Mutations in a nanobody designed against a YCII-related protein

The site on this YCII-related domain-containing protein from Jiangella asiatica posed a mixed chemical problem. Glutamates, which are costly to shield from water without a polar partner, lay among nonpolar proline, alanine, leucine and isoleucine residues, and a binder had to accommodate both. All structures and effects on binding described here were computed, not measured.

Target sequence: MTQYAVLIYEREAPGGTAPELPPEVIAAHEKLPERIVAAGGREVGGLALEPSSTATSIRGDLVTDGPFIETKEVLAGVFIIEARDLDHAIELARMTPIVDGGVEVRPLLGLDFQGLS

Starting nanobody sequence: EVQLVESGGGLVQAGDSLRLSCTASGRLRSNYNMAWFRQAPGKEREFVSVIRTLRGKTDYADSVRGRFSISADSAKNTVYLQMNSLKPEDTAVYYCAVNNYFSYYLYTSEEYFTHWGQGTQVTVSS

Co-folded model of the target and the binder:
Amino acid sequence: MTQYAVLIYEREAPGGTAPELPPEVIAAHEKLPERIVAAGGREVGGLALEPSSTATSIRGDLVTDGPFIETKEVLAGVFIIEARDLDHAIELARMTPIVDGGVEVRPLLGLDFQGLS
Amino acid sequence: EVQLVESGGGLVQAGDSLRLSCTASGRLRSNYNMAWFRQAPGKEREFVSVIRTLRGKTDYADSVRGRFSISADSAKNTVYLQMNSLKPEDTAVYYCAVNNYFSYYLYTSEEYFTHWGQGTQVTVSS
């Protein structure tokens, strides 16, 4: 089993604020780990981000409000899956509920969380 | 799979207080909504109160605002509903529900909740 990042990109509400997601989309996200297991994968963990209006960008000594790159679809979160190979990872990632955007699948080079023993 | 267990229901007199508890087990996200709904005999299930575990935001149905108080003990994955000044119209089965996703909003409609407890009966006599 190999680890992959699934990067979630969604269009935000005006002003870089949180989109209002339909109940069925939220329910689909909640059930996604079970669906991944049923398809032979596993969700390792994930990061959910506040909207891009809360972002701060740093370029050398320059500190500015907003996301690093202005885009229509912004990074909303990342989750990590275990899959047999890239084709399987793509199959799992296609289950991700998306309203207006998409996902990017990328193999992990490594995973290291600093935690207690 | 998230599992929910309610407790604390019972028979009380009008004007009394009662505290309900809901304990969640299984895989919980670090940020979720936990809510109380209630259903009186022959009526639709209705929203009572909700708490979002991130930063402890709360909301209440108008019929209970000022009388009921929702709180959470995140270390125990337990949510409490303190019900004061109980009225006969508060008689219902009270259900605990959870929206176990990284929600931006504080949801009050039952369609946003995918995991439900079995319910606990609250009866308020005149």

With each chain numbered sequentially, the nanobody's CDR3 loop made most of the starting contacts, covering the target's helical stretch from Pro23 to Glu30 and reaching Ala18, Glu20, Ala48 and Pro51. Arg29 in CDR1 formed a salt bridge with target Glu43, as did Arg55 in CDR2 with target Glu50. Each round mutated the best nanobody so far, called the template, and was judged against it.

Round 1. Tyr112Asp sent computed binding sharply down. This CDR3 tyrosine had rested against target Pro23 and Ile26, and the mutant could not be placed reliably on the target. A short, charged side chain probably suited that nonpolar patch poorly.

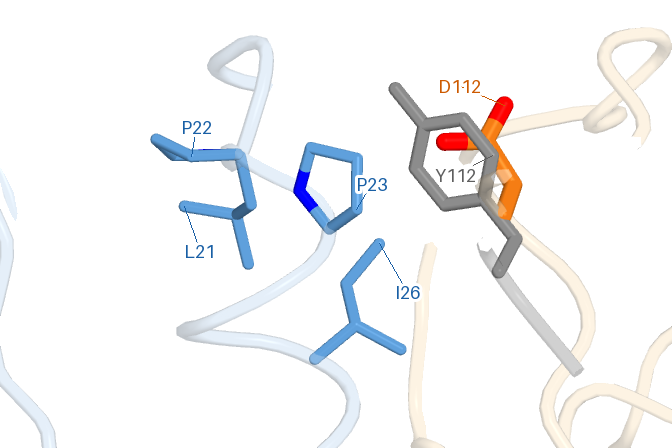
Tyr112Asp beside target Leu21, Pro22, Pro23 and Ile26, with the old side chain gray, the new one orange and target residues blue. The close-ups each come from a single predicted structure, whose polar contacts are dashed; only those that persist from model to model count as bonds in the text.

Round 2. With Arg29Ser, Tyr104Gly and Thr114Pro, the nanobody was expected to be a weaker binder. The pose shifted, and Ser29 lacked the salt bridge to target Glu43. In CDR3, Gly104 gave up packing against target Ala18 and Pro51 and a hydrogen bond to the Leu49 backbone. Pro114, having no hydroxyl, lost the hydrogen bond to target Glu30 and lay against Ile26. Any of these losses could have contributed.

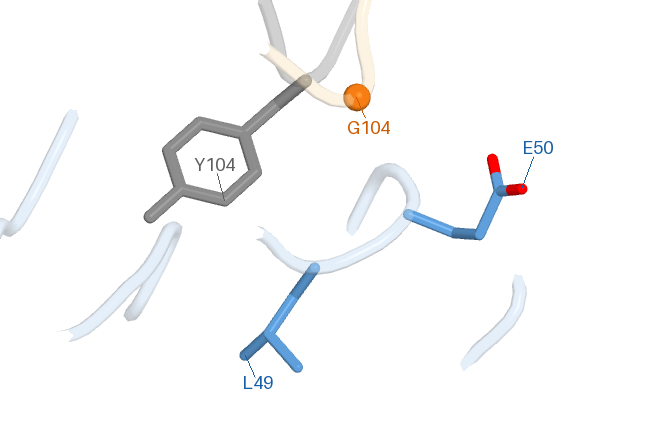
Tyr104Gly near target Leu49 and Glu50, with the old binder superimposed on the new pose.

Round 3. Arg27Tyr, Arg55Tyr, Tyr101Trp and Phe102Ile lowered computed binding greatly. Arg27 had only grazed target Glu43, but Arg55 had paired with Glu50, Tyr101 had contacted Ile26 and hydrogen-bonded to His29, and Phe102 had covered Ala48. No dependable complex emerged to show which change mattered.

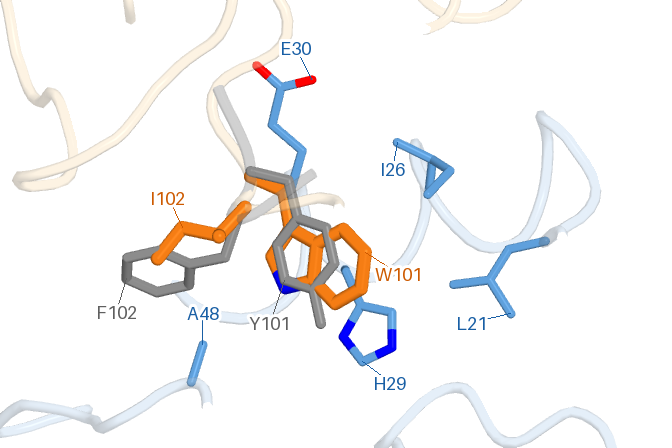
Tyr101Trp and Phe102Ile with target Leu21, Ile26, His29, Glu30 and Ala48.

Round 4. The CDR3 mutations Phe102Gln, Leu106Ile and Thr114Ser raised computed binding and entered the template. Gln102 still lay against target Ala48, Ser114 kept the hydrogen bond to Glu30 without threonine's packing, and position 106 stayed free of lasting contact. Binder Tyr101 gained contact with target Leu21 while losing its hydrogen bond to His29. Neither the ring at 102 nor the methyl at 114 appeared essential, though the source of the gain was unclear.

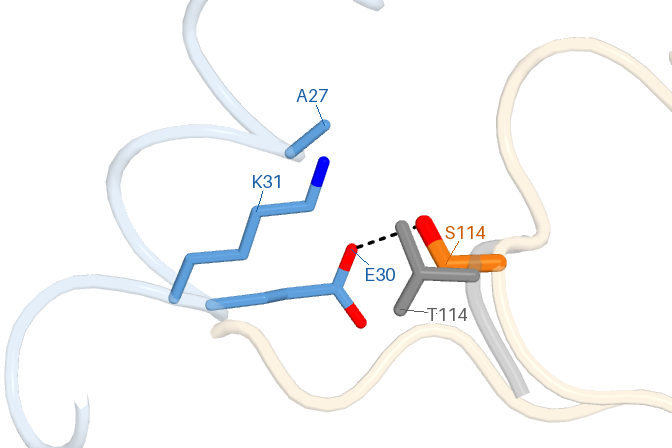
Thr114Ser beside target Ala27, Glu30 and Lys31.

Round 5. Asn99Leu, Tyr104Ser, Ser109Gly and His115Tyr, all in CDR3, were expected to give a stronger binder and were carried forward. Leu99 packed against target Ile26, which asparagine had scarcely reached, a plausible hydrophobic gain. Ser104 retained only target Pro51, Gly109 made no stable contact, and Tyr115 merely brushed Glu30. Elsewhere, binder Arg52 formed a salt bridge with target Glu50, Tyr105 left Ala18 and hydrogen-bonded to Glu20, and Tyr107 settled against Glu20.

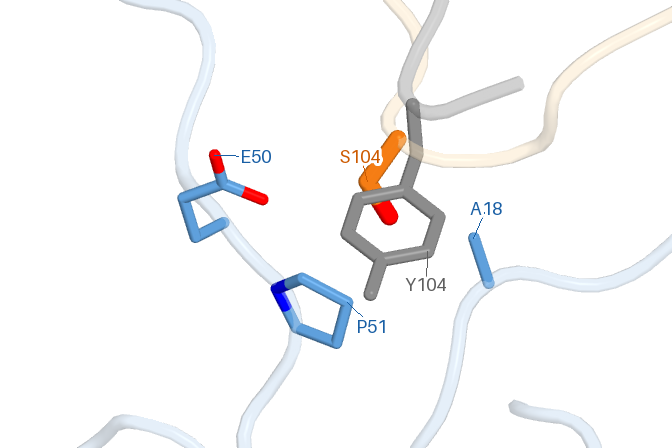
Tyr104Ser with target Ala18, Glu50 and Pro51.

Round 6. Computed binding fell steeply with Asn100Arg, Tyr101Arg, Tyr107Val and Tyr112Ile. Asn100 had engaged target Glu30, and the tyrosines had surrounded Ile26, with Tyr107 and Tyr112 also hydrogen-bonding to the target's Leu21 backbone. The mutant had no reliable placement, suggesting that added positive charge could not replace this aromatic cluster, even on an acidic surface.

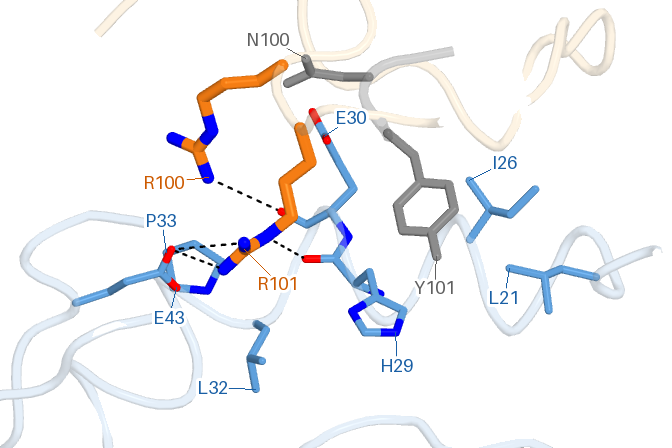
Tyr101Arg and Asn100Arg amid target residues including Leu21, Ile26, His29, Glu30 and Glu43.

Round 7. Gly56Ser left computed binding about the same and was not kept. Neither residue at this CDR2 position held on to the target. Binder Ser104 gained a hydrogen bond to target Glu50, and framework Glu1 no longer sat near the like charge of target Glu34, without evident benefit.

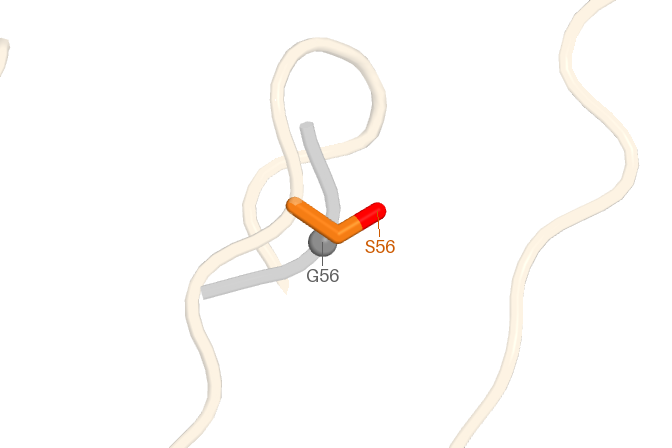
Gly56Ser, with no target residue near enough to be drawn.

Round 8. Tyr115Trp made no appreciable difference to computed binding, so the template kept tyrosine. The larger ring lay against target Glu30, which tyrosine had only skimmed, but that extra contact apparently added little.

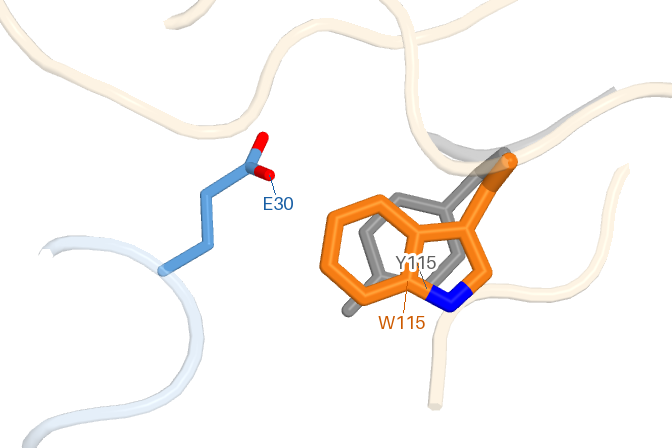
Tyr115Trp next to target Glu30.

Round 9. Arg29Leu, Ser104Ala, Tyr107Asn and Tyr112Trp were expected to yield a much weaker binder. They removed the charge that had paired with target Glu43, the serine beside Pro51, and tyrosines that had covered Ile26 while hydrogen-bonding to the Leu21 backbone. Without a trustworthy model of the complex, the cause remained unresolved.

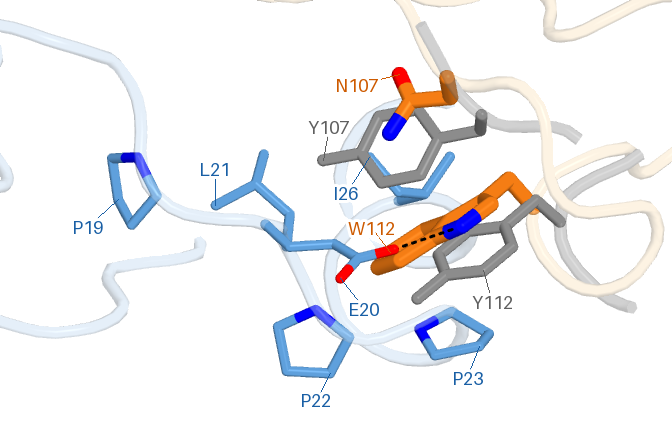
Tyr112Trp and Tyr107Asn with target Pro19 through Pro23 and Ile26.

Round 10. With Asn33Gln alone, computed binding went up, and the mutant became the template. Neither amide at this CDR1 position made a persistent target contact, and binder Tyr112 lost its hydrogen bond to the target's Leu21 backbone and its packing against Ile26. The contacts did not explain the gain.

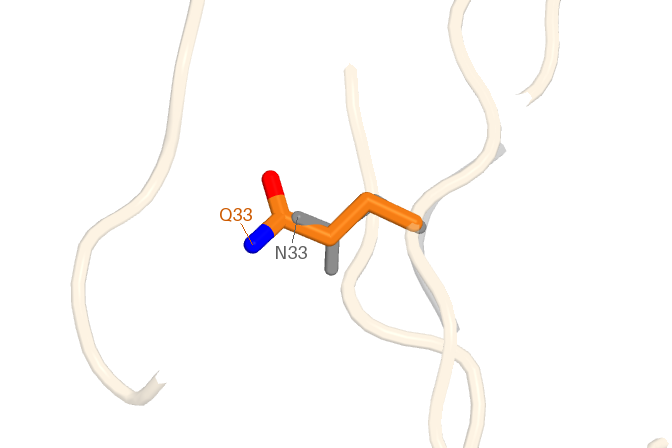
Asn33Gln, with no target residue within drawing range.

Round 11. Arg29Ser, Ser104Gly and Ser114Pro drove computed binding far down. The salt bridge to target Glu43 disappeared, as did the template's hydrogen bonds from Ser104 to Glu50 and from Ser114 to Glu30. Binder Leu99 and Asn100 also released target Ile26 and Glu30, respectively. Stripping these partners from the glutamates probably cost more than a new bridge from binder Arg55 to Glu50 returned.

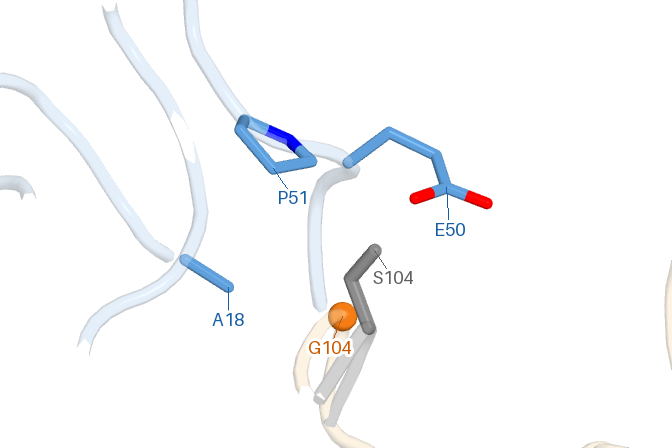
Ser104Gly near target Ala18, Glu50 and Pro51.

Round 12. A weaker binder was expected from Arg52His, Leu99Arg and Tyr115Trp. His52 lost the salt bridge to target Glu50, although binder Arg55 took it up, and Arg99 put a charged side chain against the target's nonpolar Ile26. Trp115 again contacted target Glu30. Since that mutation had been neutral alone in an earlier template, the other two were the likelier causes.

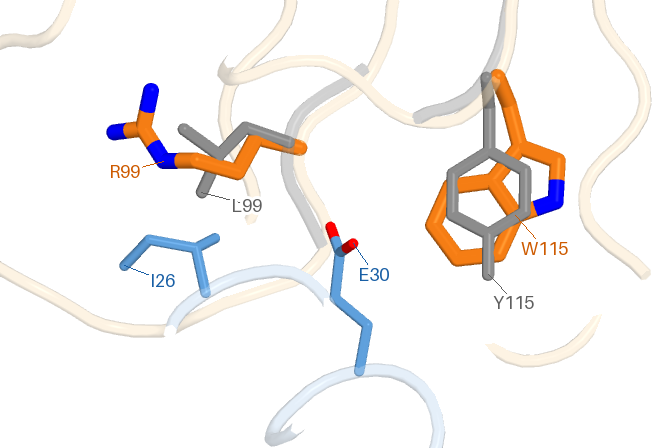
Leu99Arg and Tyr115Trp with target Ile26 and Glu30.

Round 13. After Arg27Tyr, Tyr105Trp and Tyr107Lys, computed binding went down. Tyr27 gained packing against target Pro33, and Trp105 left Glu20 for Ile26. Lys107 formed a salt bridge with target Glu20 but lost tyrosine's packing and its hydrogen bond to the Leu21 backbone. Binder Tyr112 lost its hydrogen bond to Glu20, and Arg52 its bridge to Glu50. The new charge pair seemingly did not cover these losses.

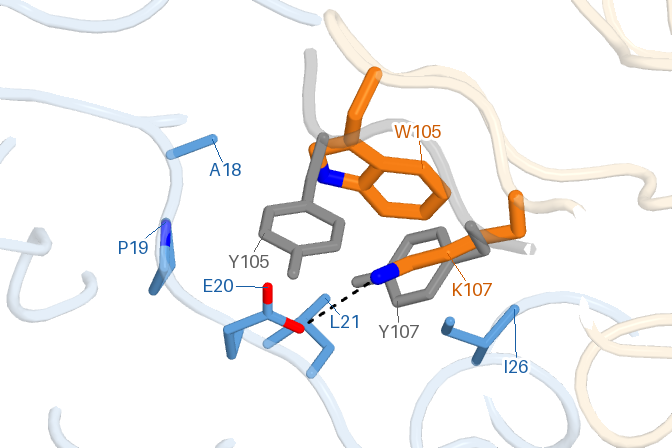
Tyr105Trp and Tyr107Lys beside target Ala18 through Leu21 and Ile26.

Round 14. Arg29Pro, Tyr107Asn and Ser114Thr caused a large drop in computed binding. Thr114 preserved the hydrogen bond to target Glu30, whereas Pro29 could not pair with Glu43 and Asn107 no longer held Glu20, Leu21 or Ile26. Binder Leu99 also came off Ile26, and Tyr105 lost its hydrogen bond to Glu20. The contacts pointed toward the mutations at 29 and 107 without separating them.

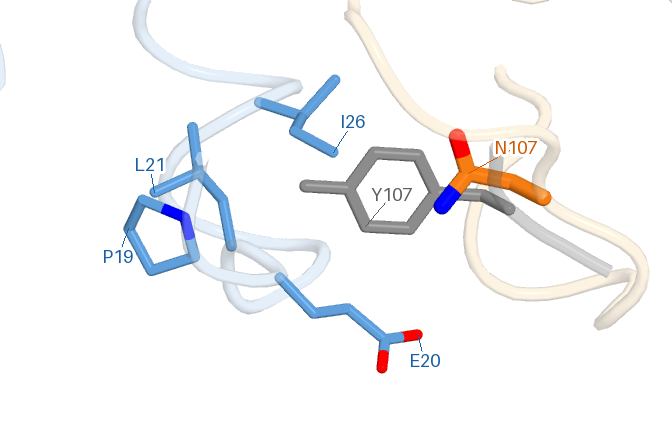
Tyr107Asn with target Pro19, Glu20, Leu21 and Ile26.

Round 15. The nanobody carrying Val98Ile, Tyr107Glu, Glu111Gln and Tyr115His was expected to be a far weaker binder. Glu107 replaced tyrosine's contacts with a negative charge near target Glu20, which was probably repulsive. The other CDR3 changes looked milder: Gln111 stayed against target Pro23, and positions 98 and 115 lost only marginal contact with Glu30.

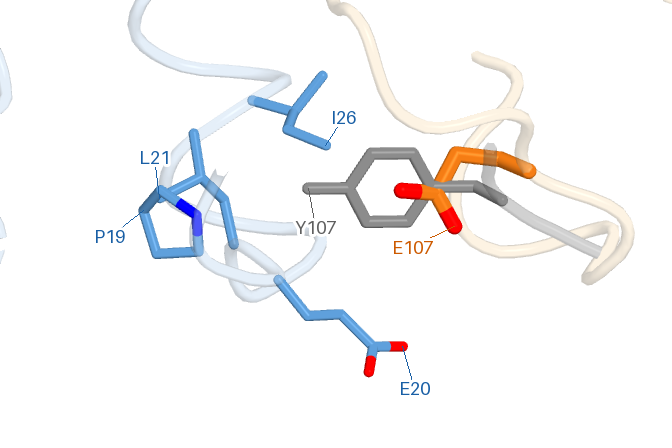
Tyr107Glu with target Pro19, Glu20, Leu21 and Ile26.

Round 16. Arg29Tyr, Tyr101Leu, Tyr107Leu and Ser114Arg reduced computed binding severely, and no credible complex was obtained. The binder had lost its positive charge at target Glu43, its hydroxyl at Glu30 and aromatic rings around Leu21 and Ile26. Leucine may have lacked tyrosine's reach and polarity, but its effect was not isolated.

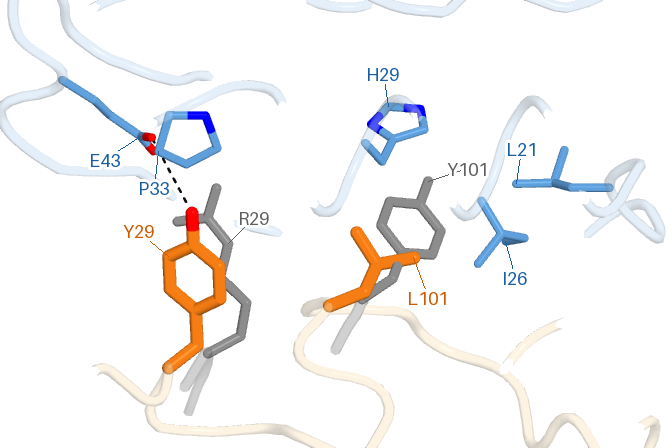
Tyr101Leu and Arg29Tyr with target Leu21, Ile26, His29, Pro33 and Glu43.

Round 17. With Arg27Met, Gln102Ser, Ser104Tyr and Tyr105Phe, computed binding went down by a wide margin. Met27 made no lasting contact, and Ser102 fell short of target Ala48. Tyr104 and Phe105 both packed against target Ala18, but these positions lost their hydrogen bonds to Glu50 and Glu20, respectively, and binder Arg52 lost its salt bridge. Added packing, including binder Leu28 against target Pro33 and Glu34, apparently could not compensate.

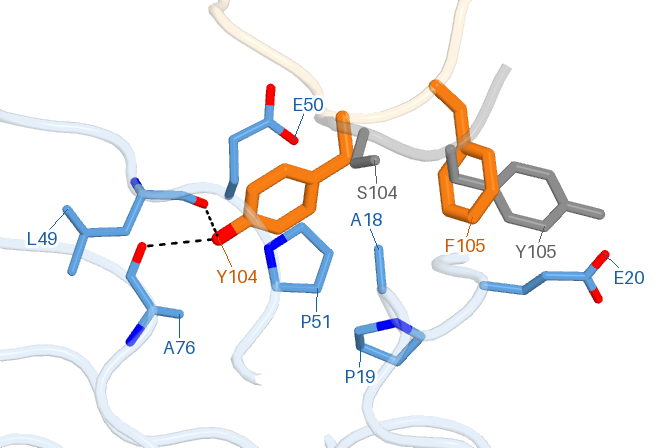
Ser104Tyr and Tyr105Phe among target residues including Ala18, Pro19, Glu20, Glu50 and Pro51.

The best design was the template from round 10, expected to be a much stronger binder than the starting nanobody and modelled with a confident interface. It carried Asn33Gln, Asn99Leu, Phe102Gln, Tyr104Ser, Leu106Ile, Ser109Gly, Thr114Ser and His115Tyr.

Final sequence: EVQLVESGGGLVQAGDSLRLSCTASGRLRSNYQMAWFRQAPGKEREFVSVIRTLRGKTDYADSVRGRFSISADSAKNTVYLQMNSLKPEDTAVYYCAVLNYQSSYIYTGEEYFSYWGQGTQVTVSS

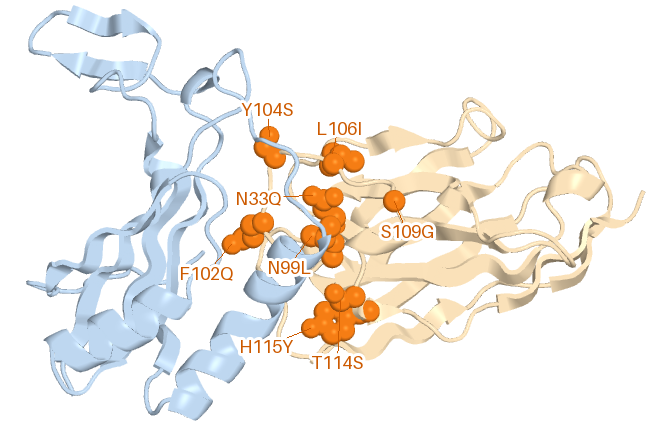
The whole final complex, with the target pale blue, the binder pale orange and side chains that differ from the start as orange spheres.

The predictions favored a tyrosine-rich CDR3 over the target's nonpolar patch: Tyr101, Tyr107 and Leu99 around Ile26, with Tyr112 and Glu111 against Pro23. They also favored positive or hydrogen-bonding partners for the target's glutamates, namely Arg29 for Glu43, Arg52 and Ser104 for Glu50, Tyr105 and Tyr112 for Glu20, and Ser114 and the Asn100 backbone for Glu30. Gln102 sufficed against target Ala48, and Gln33 helped without steady contact.

The predictions disfavored designs that replaced the tyrosines at 101, 105, 107 or 112, removed Arg29, or put glycine at 104 or proline at 114. Acidic residues at 107 or 112 accompanied large losses. Because only Tyr112Asp and Asn33Gln changed computed binding as single mutations, the other preferences were inferred from combined mutations and modelled contacts.